# Mutating a minibinder against alcohol dehydrogenase [NADP(+)]

The target is alcohol dehydrogenase [NADP(+)] from a bilaterian animal, possibly a single domain of it: LVRALGLSNFNRRQIDDVLSVASVRPAVLQVECHPYLVQNELIAHCQAHGLEVTAYSPLGSFDRAWRDPDEPVLLEEPVVLALAEKYGRSPAQILLRWQVQRKVICIPKSVTPSRILQNIQVFDFTISPEEMKQLDALNKNLRYIVPLLKVDGRKIPRDAGHPLYPFNDPY

The starting design is a 74-residue minibinder: GLQPLPPVAFFDDDDDLKFVDIFVDDDGDDHVVVSDDADDYDEDDLVVVPDGGSVDVGNVTIYVFGDNAIFLFR

Here is the predicted structure of the unmutated complex.
Amino acid sequence: LVRALGLSNFNRRQIDDVLSVASVRPAVLQVECHPYLVQNELIAHCQAHGLEVTAYSPLGSFDRAWRDPDEPVLLEEPVVLALAEKYGRSPAQILLRWQVQRKVICIPKSVTPSRILQNIQVFDFTISPEEMKQLDALNKNLRYIVPLLKVDGRKIPRDAGHPLYPFNDPY
Amino acid sequence: GLQPLPPVAFFDDDDDLKFVDIFVDDDGDDHVVVSDDADDYDEDDLVVVPDGGSVDVGNVTIYVFGDNAIFLFR
């Protein structure tokens, strides 16, 4: 007996396909989400259909070994740093609070005591609506997590040729 | 080279918090490990899952295909 479904890395069309055929409705979608990839349309679609959204890489996955040296570093974003200074919080706390105010779930990967304490200190302050718009405006549709394969010495997206590849649609 | 995909967290049948770490190898296979602590897993516990394959963790079946995953909570 299947009680619930969860989805990861589905786009809108793929979510709609599941909704059209599934006897058990999906309850949650997990996607990359942060101010450089705000996902507003996908989140709105999910929430309108009763799906909760869980953000992964909410801090921008800056420690990847295959990191492009020219890619923007989310934790060093000037708007985020300015808000961190204004509110007396860390840049990470600003990023996590942004998700809370958008009703997006963040489940911390690390359970070390220092990380847990920092993560729970995001429910006692509020980013203003104007500042939330500033964070949303940082969107560059930048996806940090794209698995790669090496083919003939070139790095290409592992799954770009997959029939279910989700990242070619706008959302 | 193993490349991490985003981890997934869920509560198993006993309400214990579990993390699924998924890594992609150079051959296009996924390597899956489930742990009680997202940052502290044993590499010997990695299970290779071919495209479209699945792994069972308690009351949850996880299907992995391309960049997508489905979680079936039983």

Every structure and every effect on binding described here comes from computation rather than measurement.

The binder's last strand pairs, backbone to backbone, with a target strand running from R3 to S8. The binder loop leading into it sits by target N9, F10 and the stretch from H162 to P166. The binder's N-terminal loop lies across target W66 and P147, and some of its many aspartates approach target K109, R158 and D159. All mutations are in the binder, and each design is built on and compared with the best design so far.

## F73L

Does position 73 need an aromatic ring? Binder F73 pairs with the backbone of target R3 and A4 and rests against A4. Leucine is predicted to be neutral and is not kept. It makes the same contacts, so the ring appears dispensable.

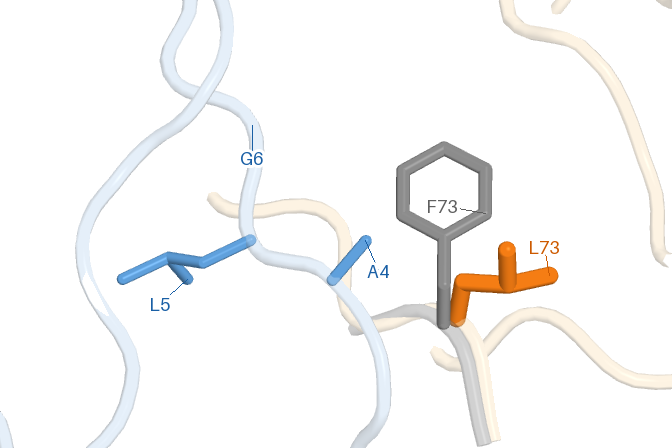
F73L, with the old side chain in gray, the new one in orange and target A4, L5 and G6 in blue. These views use one predicted model apiece and draw its polar contacts as dashes; only those that persist from model to model count as bonds in the text.

## D21F/A38P

What happens when two neighbors of target K109 change? Binder D21 forms a salt bridge with this lysine, and A38 lies against it. Computed binding holds steady, and the starting design stays. F21 finds no lasting partner and P38 only grazes the lysine, suggesting that the bridge contributes little.

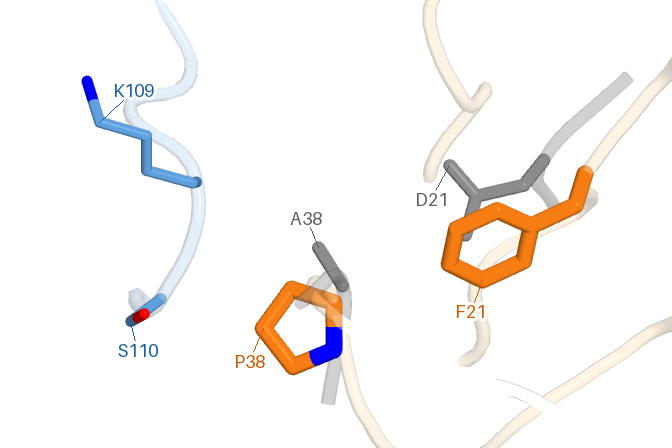
A38P and D21F with target K109 and S110.

## Q3N/L5I

How does the N-terminal loop respond to conservative swaps? Binder Q3 touches target L148 and hydrogen-bonds to its backbone, while binder L5 meets target P147. The pair is predicted to be neutral and is set aside. I5 keeps the proline contact, but the shorter N3 loses the hydrogen bond, apparently at little cost.

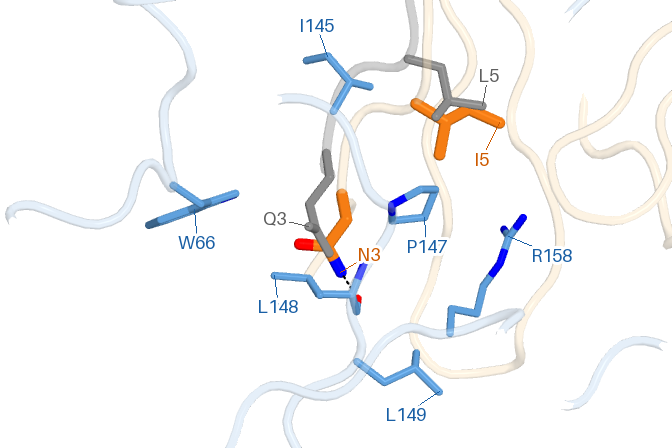
Q3N/L5I near target W66, P147 and L148.

## D30R

What does reversing a charge do? D30, in the binder's third strand, forms a salt bridge with target R158. With arginine, computed binding goes up sharply, making this the best design so far.

R30 bridges to target D159 instead. The backbone of binder D25 now hydrogen-bonds to target R158, and binder L17 reaches target I107. A likely explanation is that a positive charge in this very acidic part of the binder eases repulsion from target D159.

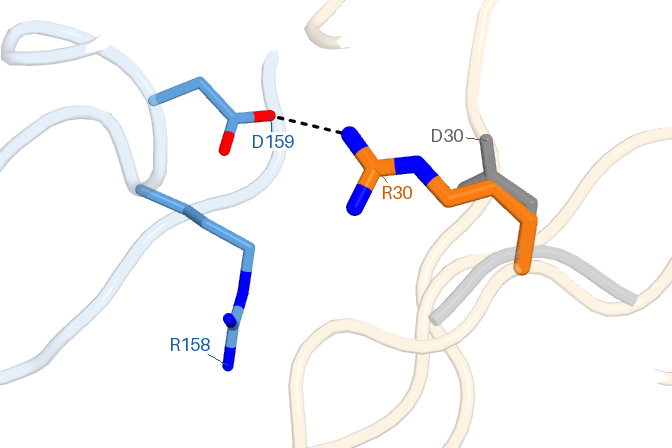
D30R beside target R158 and D159.

## D21H/D67T

What if two more aspartates go? Binder D21 bridges to target K109. Binder D67 hydrogen-bonds through its backbone to target N9 and lies against target Y165, P166 and F167, near the like charge of D159. The result is level by the score, so neither mutation stays. H21 loses steady contact, while T67 hydrogen-bonds to target D159. The effects may cancel, or both may be small.

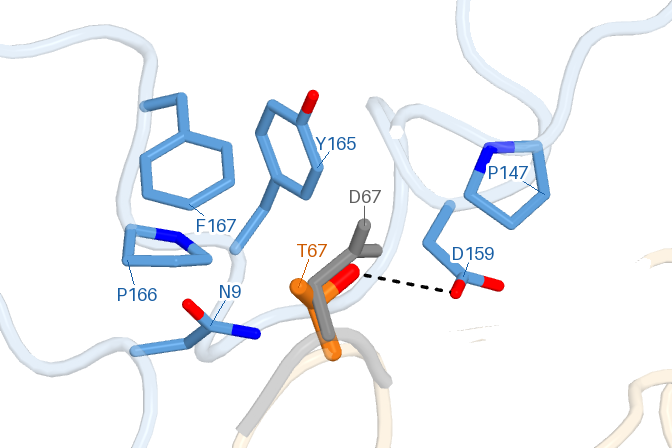
D67T among target N9, D159, Y165, P166 and F167.

## D29N/D67E

How does a longer acid at 67 fare alongside an amide at 29? Binder D29 has no stable contact, and D67 sits against target Y165 to F167. The pair is predicted to be beneficial and is carried forward.

E67 also reaches target P147, though it remains near target D159, and N29 still has no partner. Extra reach or one fewer negative charge could help, but the contacts do not settle which mutation matters.

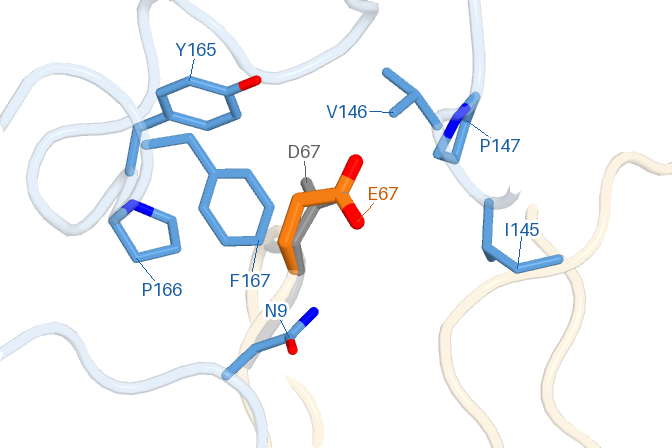
D67E with target N9, P147, Y165, P166 and F167.

## I22R

Does another positive charge make a difference? I22, in the binder's second strand, has no regular contact with the target. Computed binding is essentially unchanged, and isoleucine stays. R22 finds no partner either, which suggests that the placement of a charge matters.

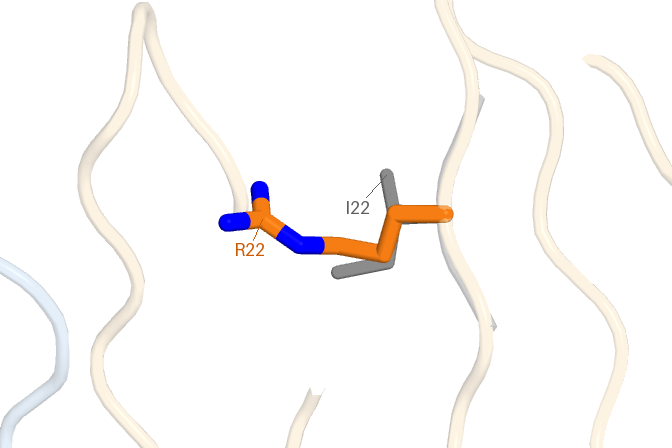
I22R, with no target residue close enough to draw.

## F19L/N68D

What comes of a smaller hydrophobic residue and a new acid? Binder F19 rests on target I107. Binder N68 hydrogen-bonds to the backbone of target N9 and touches target F10 and P166. This design is far inferior by the score and is discarded.

L19 only brushes target I107, and binder L17 loses it too. D68 bonds to target Q14 but gives up the backbone bond, plausibly because aspartate lacks the amide's hydrogen donor. Either mutation could account for the drop.

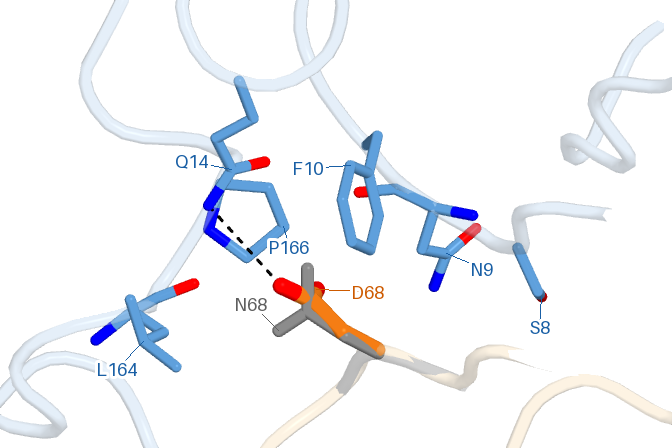
N68D near target N9, F10, Q14 and P166.

## I22R/H31V

Does arginine at 22 behave differently with valine at 31? Neither I22 nor H31 of the binder touches the target consistently. The combination is predicted to be neutral and is not adopted. R22 skims target S8 and N9, and V31 stays out of contact, so both seem peripheral.

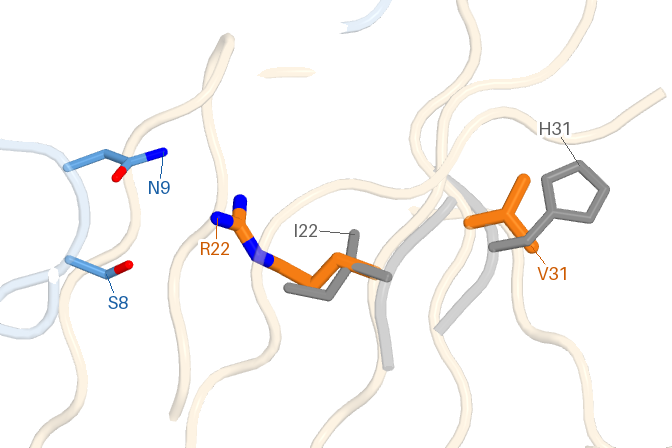
I22R/H31V with target S8 and N9.

## E67R/L72V

What about reversing the charge at 67 while trimming 72? Binder E67 lies against target P147 and Y165 to F167, close to D159. Binder L72 touches target V2 and L5. Computed binding goes down, and both mutations are dropped.

R67 adds a hydrogen bond to the backbone of target I145, and V72 keeps the leucine's partners, but binder F71 loses target L7 and V28. The cost may come from a shift in how the last strand sits.

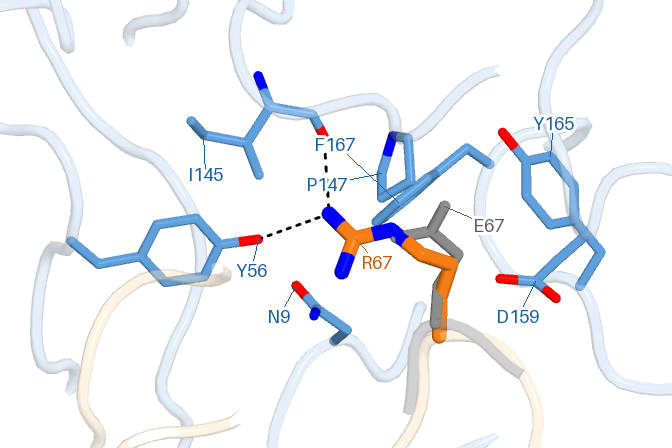
E67R among target N9, I145, P147, D159 and F167.

## G28D

How does an acid fit at position 28? Binder G28 makes only glancing contact with target R158. Computed binding stays about the same, so glycine remains. D28 forms a salt bridge with that arginine but sits near target D159, and binder R30 loses its own bridge. One ion pair seems to be traded for another.

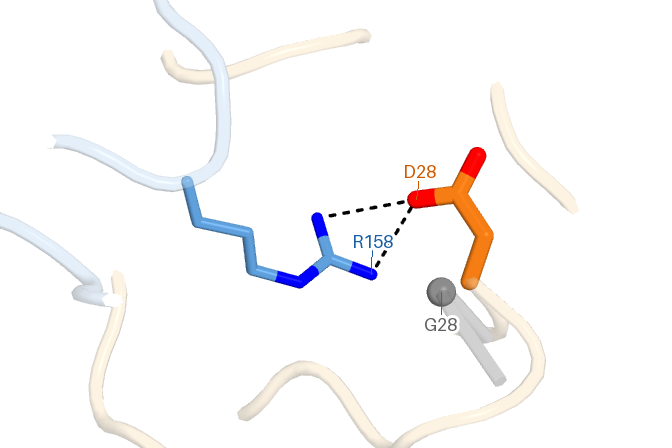
G28D beside target R158.

## D51L/I70T

What if a polar contact turns hydrophobic and a hydrophobic one turns polar? Binder D51 hydrogen-bonds to target H162, and binder I70 leans on target F10. The pair is predicted to be strongly deleterious and is rejected.

L51 loses steady contact. T70 still touches the target's ring, but offers less nonpolar surface. The missing hydrogen bond, the poorer hydrophobic match or both may be responsible.

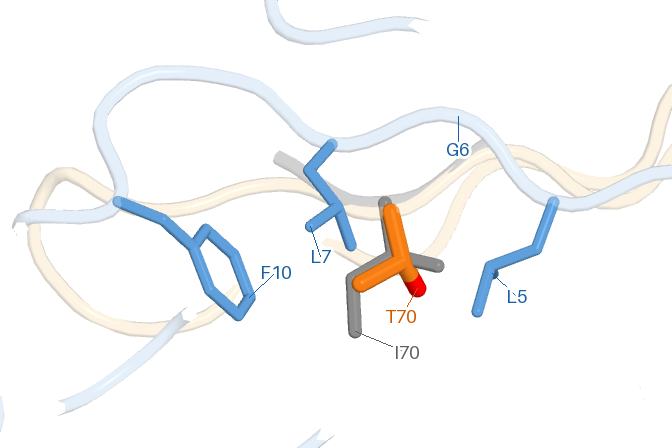
I70T with target L5, G6, L7 and F10.

## N68Q/F71W

How does the last strand take larger side chains? Binder N68 bonds to the backbone of target N9. Binder F71 pairs with target G6 and lies against target L7, V28 and Q30. The design is superior by the score and becomes the best design so far.

Q68 keeps the backbone bond and adds a hydrogen bond to target Q14. W71 preserves the packing and hydrogen-bonds to target S8, as an indole NH can and a phenyl ring cannot. Adding polar bonds while retaining the fit probably helps, though the credit cannot be divided.

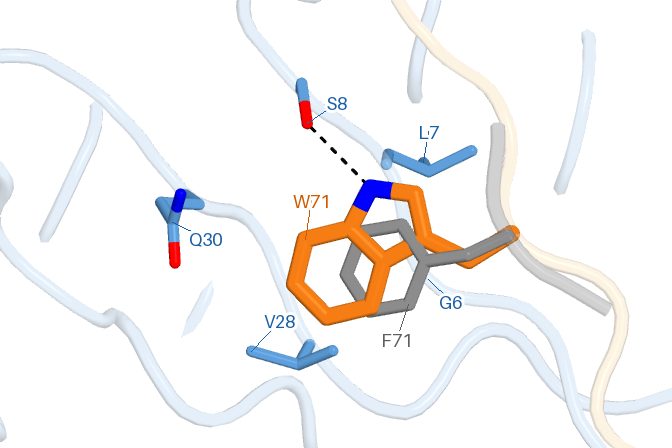
F71W among target G6, L7, S8, V28 and Q30.

## A38P

What does proline at 38 do alone? Binder A38 now only brushes target K109, S110 and V111. The mutation is predicted to be neutral and is left behind. P38 settles against target K109 and P113, while binder P4 loses target W66. Closer packing on this target loop seems to bring no net reward.

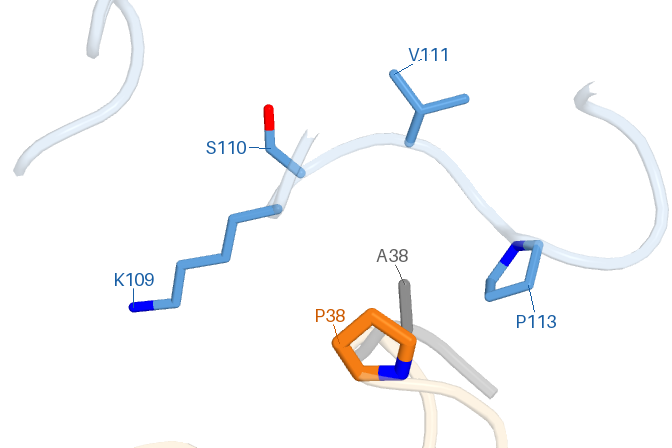
A38P near target K109, S110, V111 and P113.

## L5I/W71F

What happens if phenylalanine returns to 71, with isoleucine at 5? Binder L5 touches target P147, while binder W71 bonds to target S8 and covers target G6, L7, V28 and Q30. Computed binding goes down, so L5 and W71 stay.

I5 keeps its contact, but F71 loses target S8, V28 and Q30. Because L5I is also part of an earlier neutral pair, the smaller ring is the likelier cause.

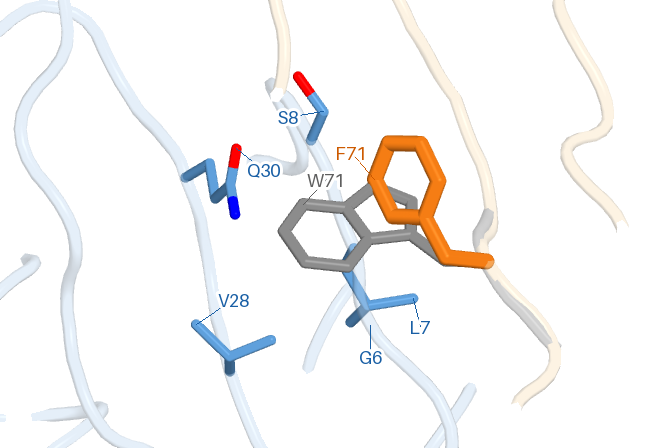
W71F with target G6, L7, S8, V28 and Q30.

## L2Q/D13W

Do two residues at the rim matter? Binder L2 grazes target W66, and binder D13 grazes target R3. The design is inferior by the score and is not kept. Q2 has no lasting contact, and W13 lies against target R3. Elsewhere, binder W71 loses its hydrogen bond to target S8, so the cost may be indirect.

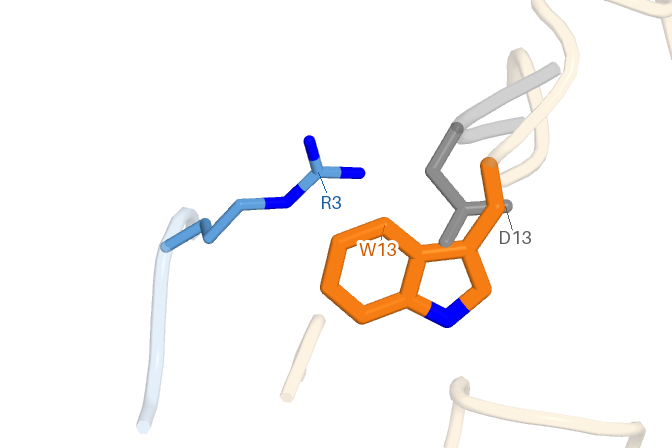
D13W beside target R3.

## G28D/A38P

Do these two mutations act differently together? Binder G28 lightly touches target R158, as binder A38 does target K109 to V111. Computed binding hardly moves, and neither is adopted. D28 again bridges to target R158 while sitting near D159, and P38 meets target K109. Attraction and repulsion at 28 may offset each other.

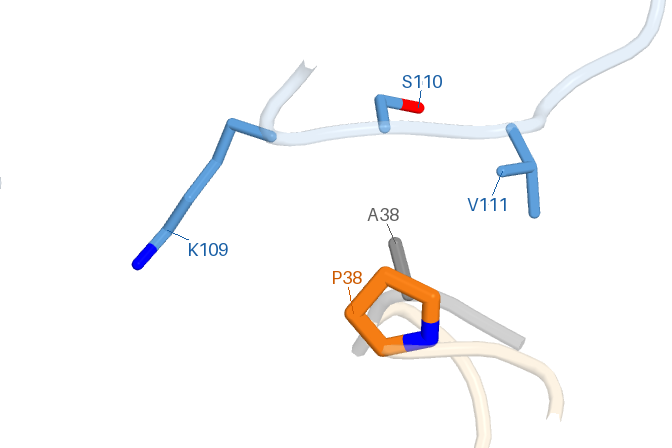
A38P with target K109, S110 and V111.

## Q3S/E67T

What do shorter side chains do at 3 and 67? Binder Q3 bonds to the backbone of target L148, and binder E67 touches target P147, D159 and F167. The pair is predicted to be deleterious and is dropped.

S3 loses the hydrogen bond, T67 lies against target Y165 to F167, and binder W71 loses its bond to target S8. Earlier neutral designs include both a shortened residue 3 and T67, so the cause is uncertain.

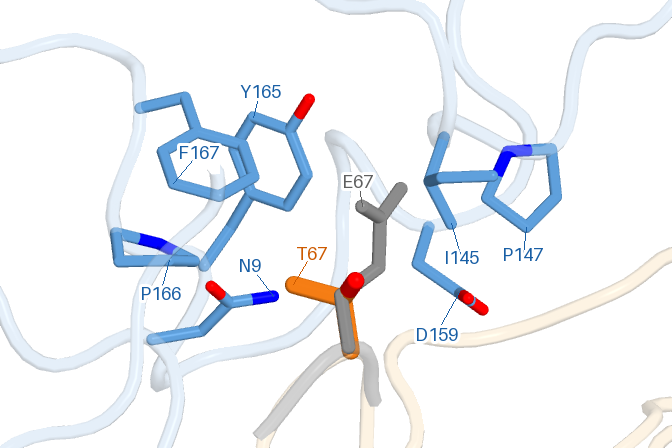
E67T among target N9, P147, D159, Y165, P166 and F167.

## The best design: D29N/D30R/D67E/N68Q/F71W

The overall best is far superior to the start by the score, and its interface is predicted with confidence: GLQPLPPVAFFDDDDDLKFVDIFVDDDGNRHVVVSDDADDYDEDDLVVVPDGGSVDVGNVTIYVFGEQAIWLFR

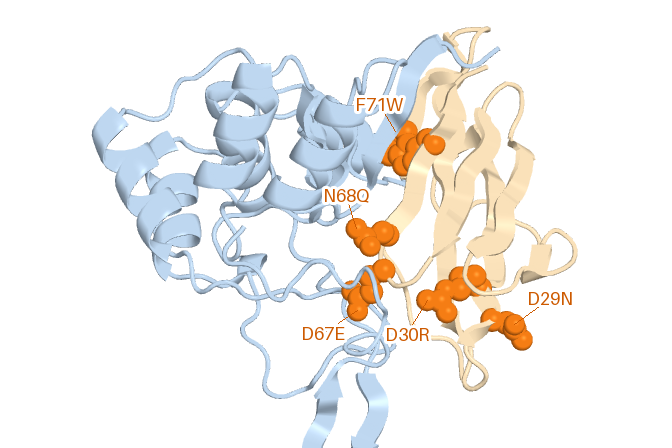
The final complex, with the target in pale blue, the binder in pale orange and the side chains that differ from the start as orange spheres.

## What this target wants from a binder

The predictions favor a binder strand that pairs with target R3 to S8 through positions 69, 71 and 73. Along it, they favor an amide at 68 that can donate to the backbone of target N9, a hydrophobic residue at 70 against target F10, and tryptophan at 71 to reach target S8, V28 and Q30. Leucine serves as well as phenylalanine at 73.

Off that strand, the clearest preference is for arginine at binder position 30, near target D159. The favored design also has phenylalanine at 19 against target I107, aspartate at 51 bonded to target H162, and glutamate at 67. These three preferences, like those at 68, 70 and 71, come from paired mutations and are less certain.

The changes most to avoid, by these predictions, are shrinking binder residue 19 while making 68 acidic, and making 51 hydrophobic while making 70 polar. Extra contacts with target K109, or a new salt bridge to target R158, bring no computed gain.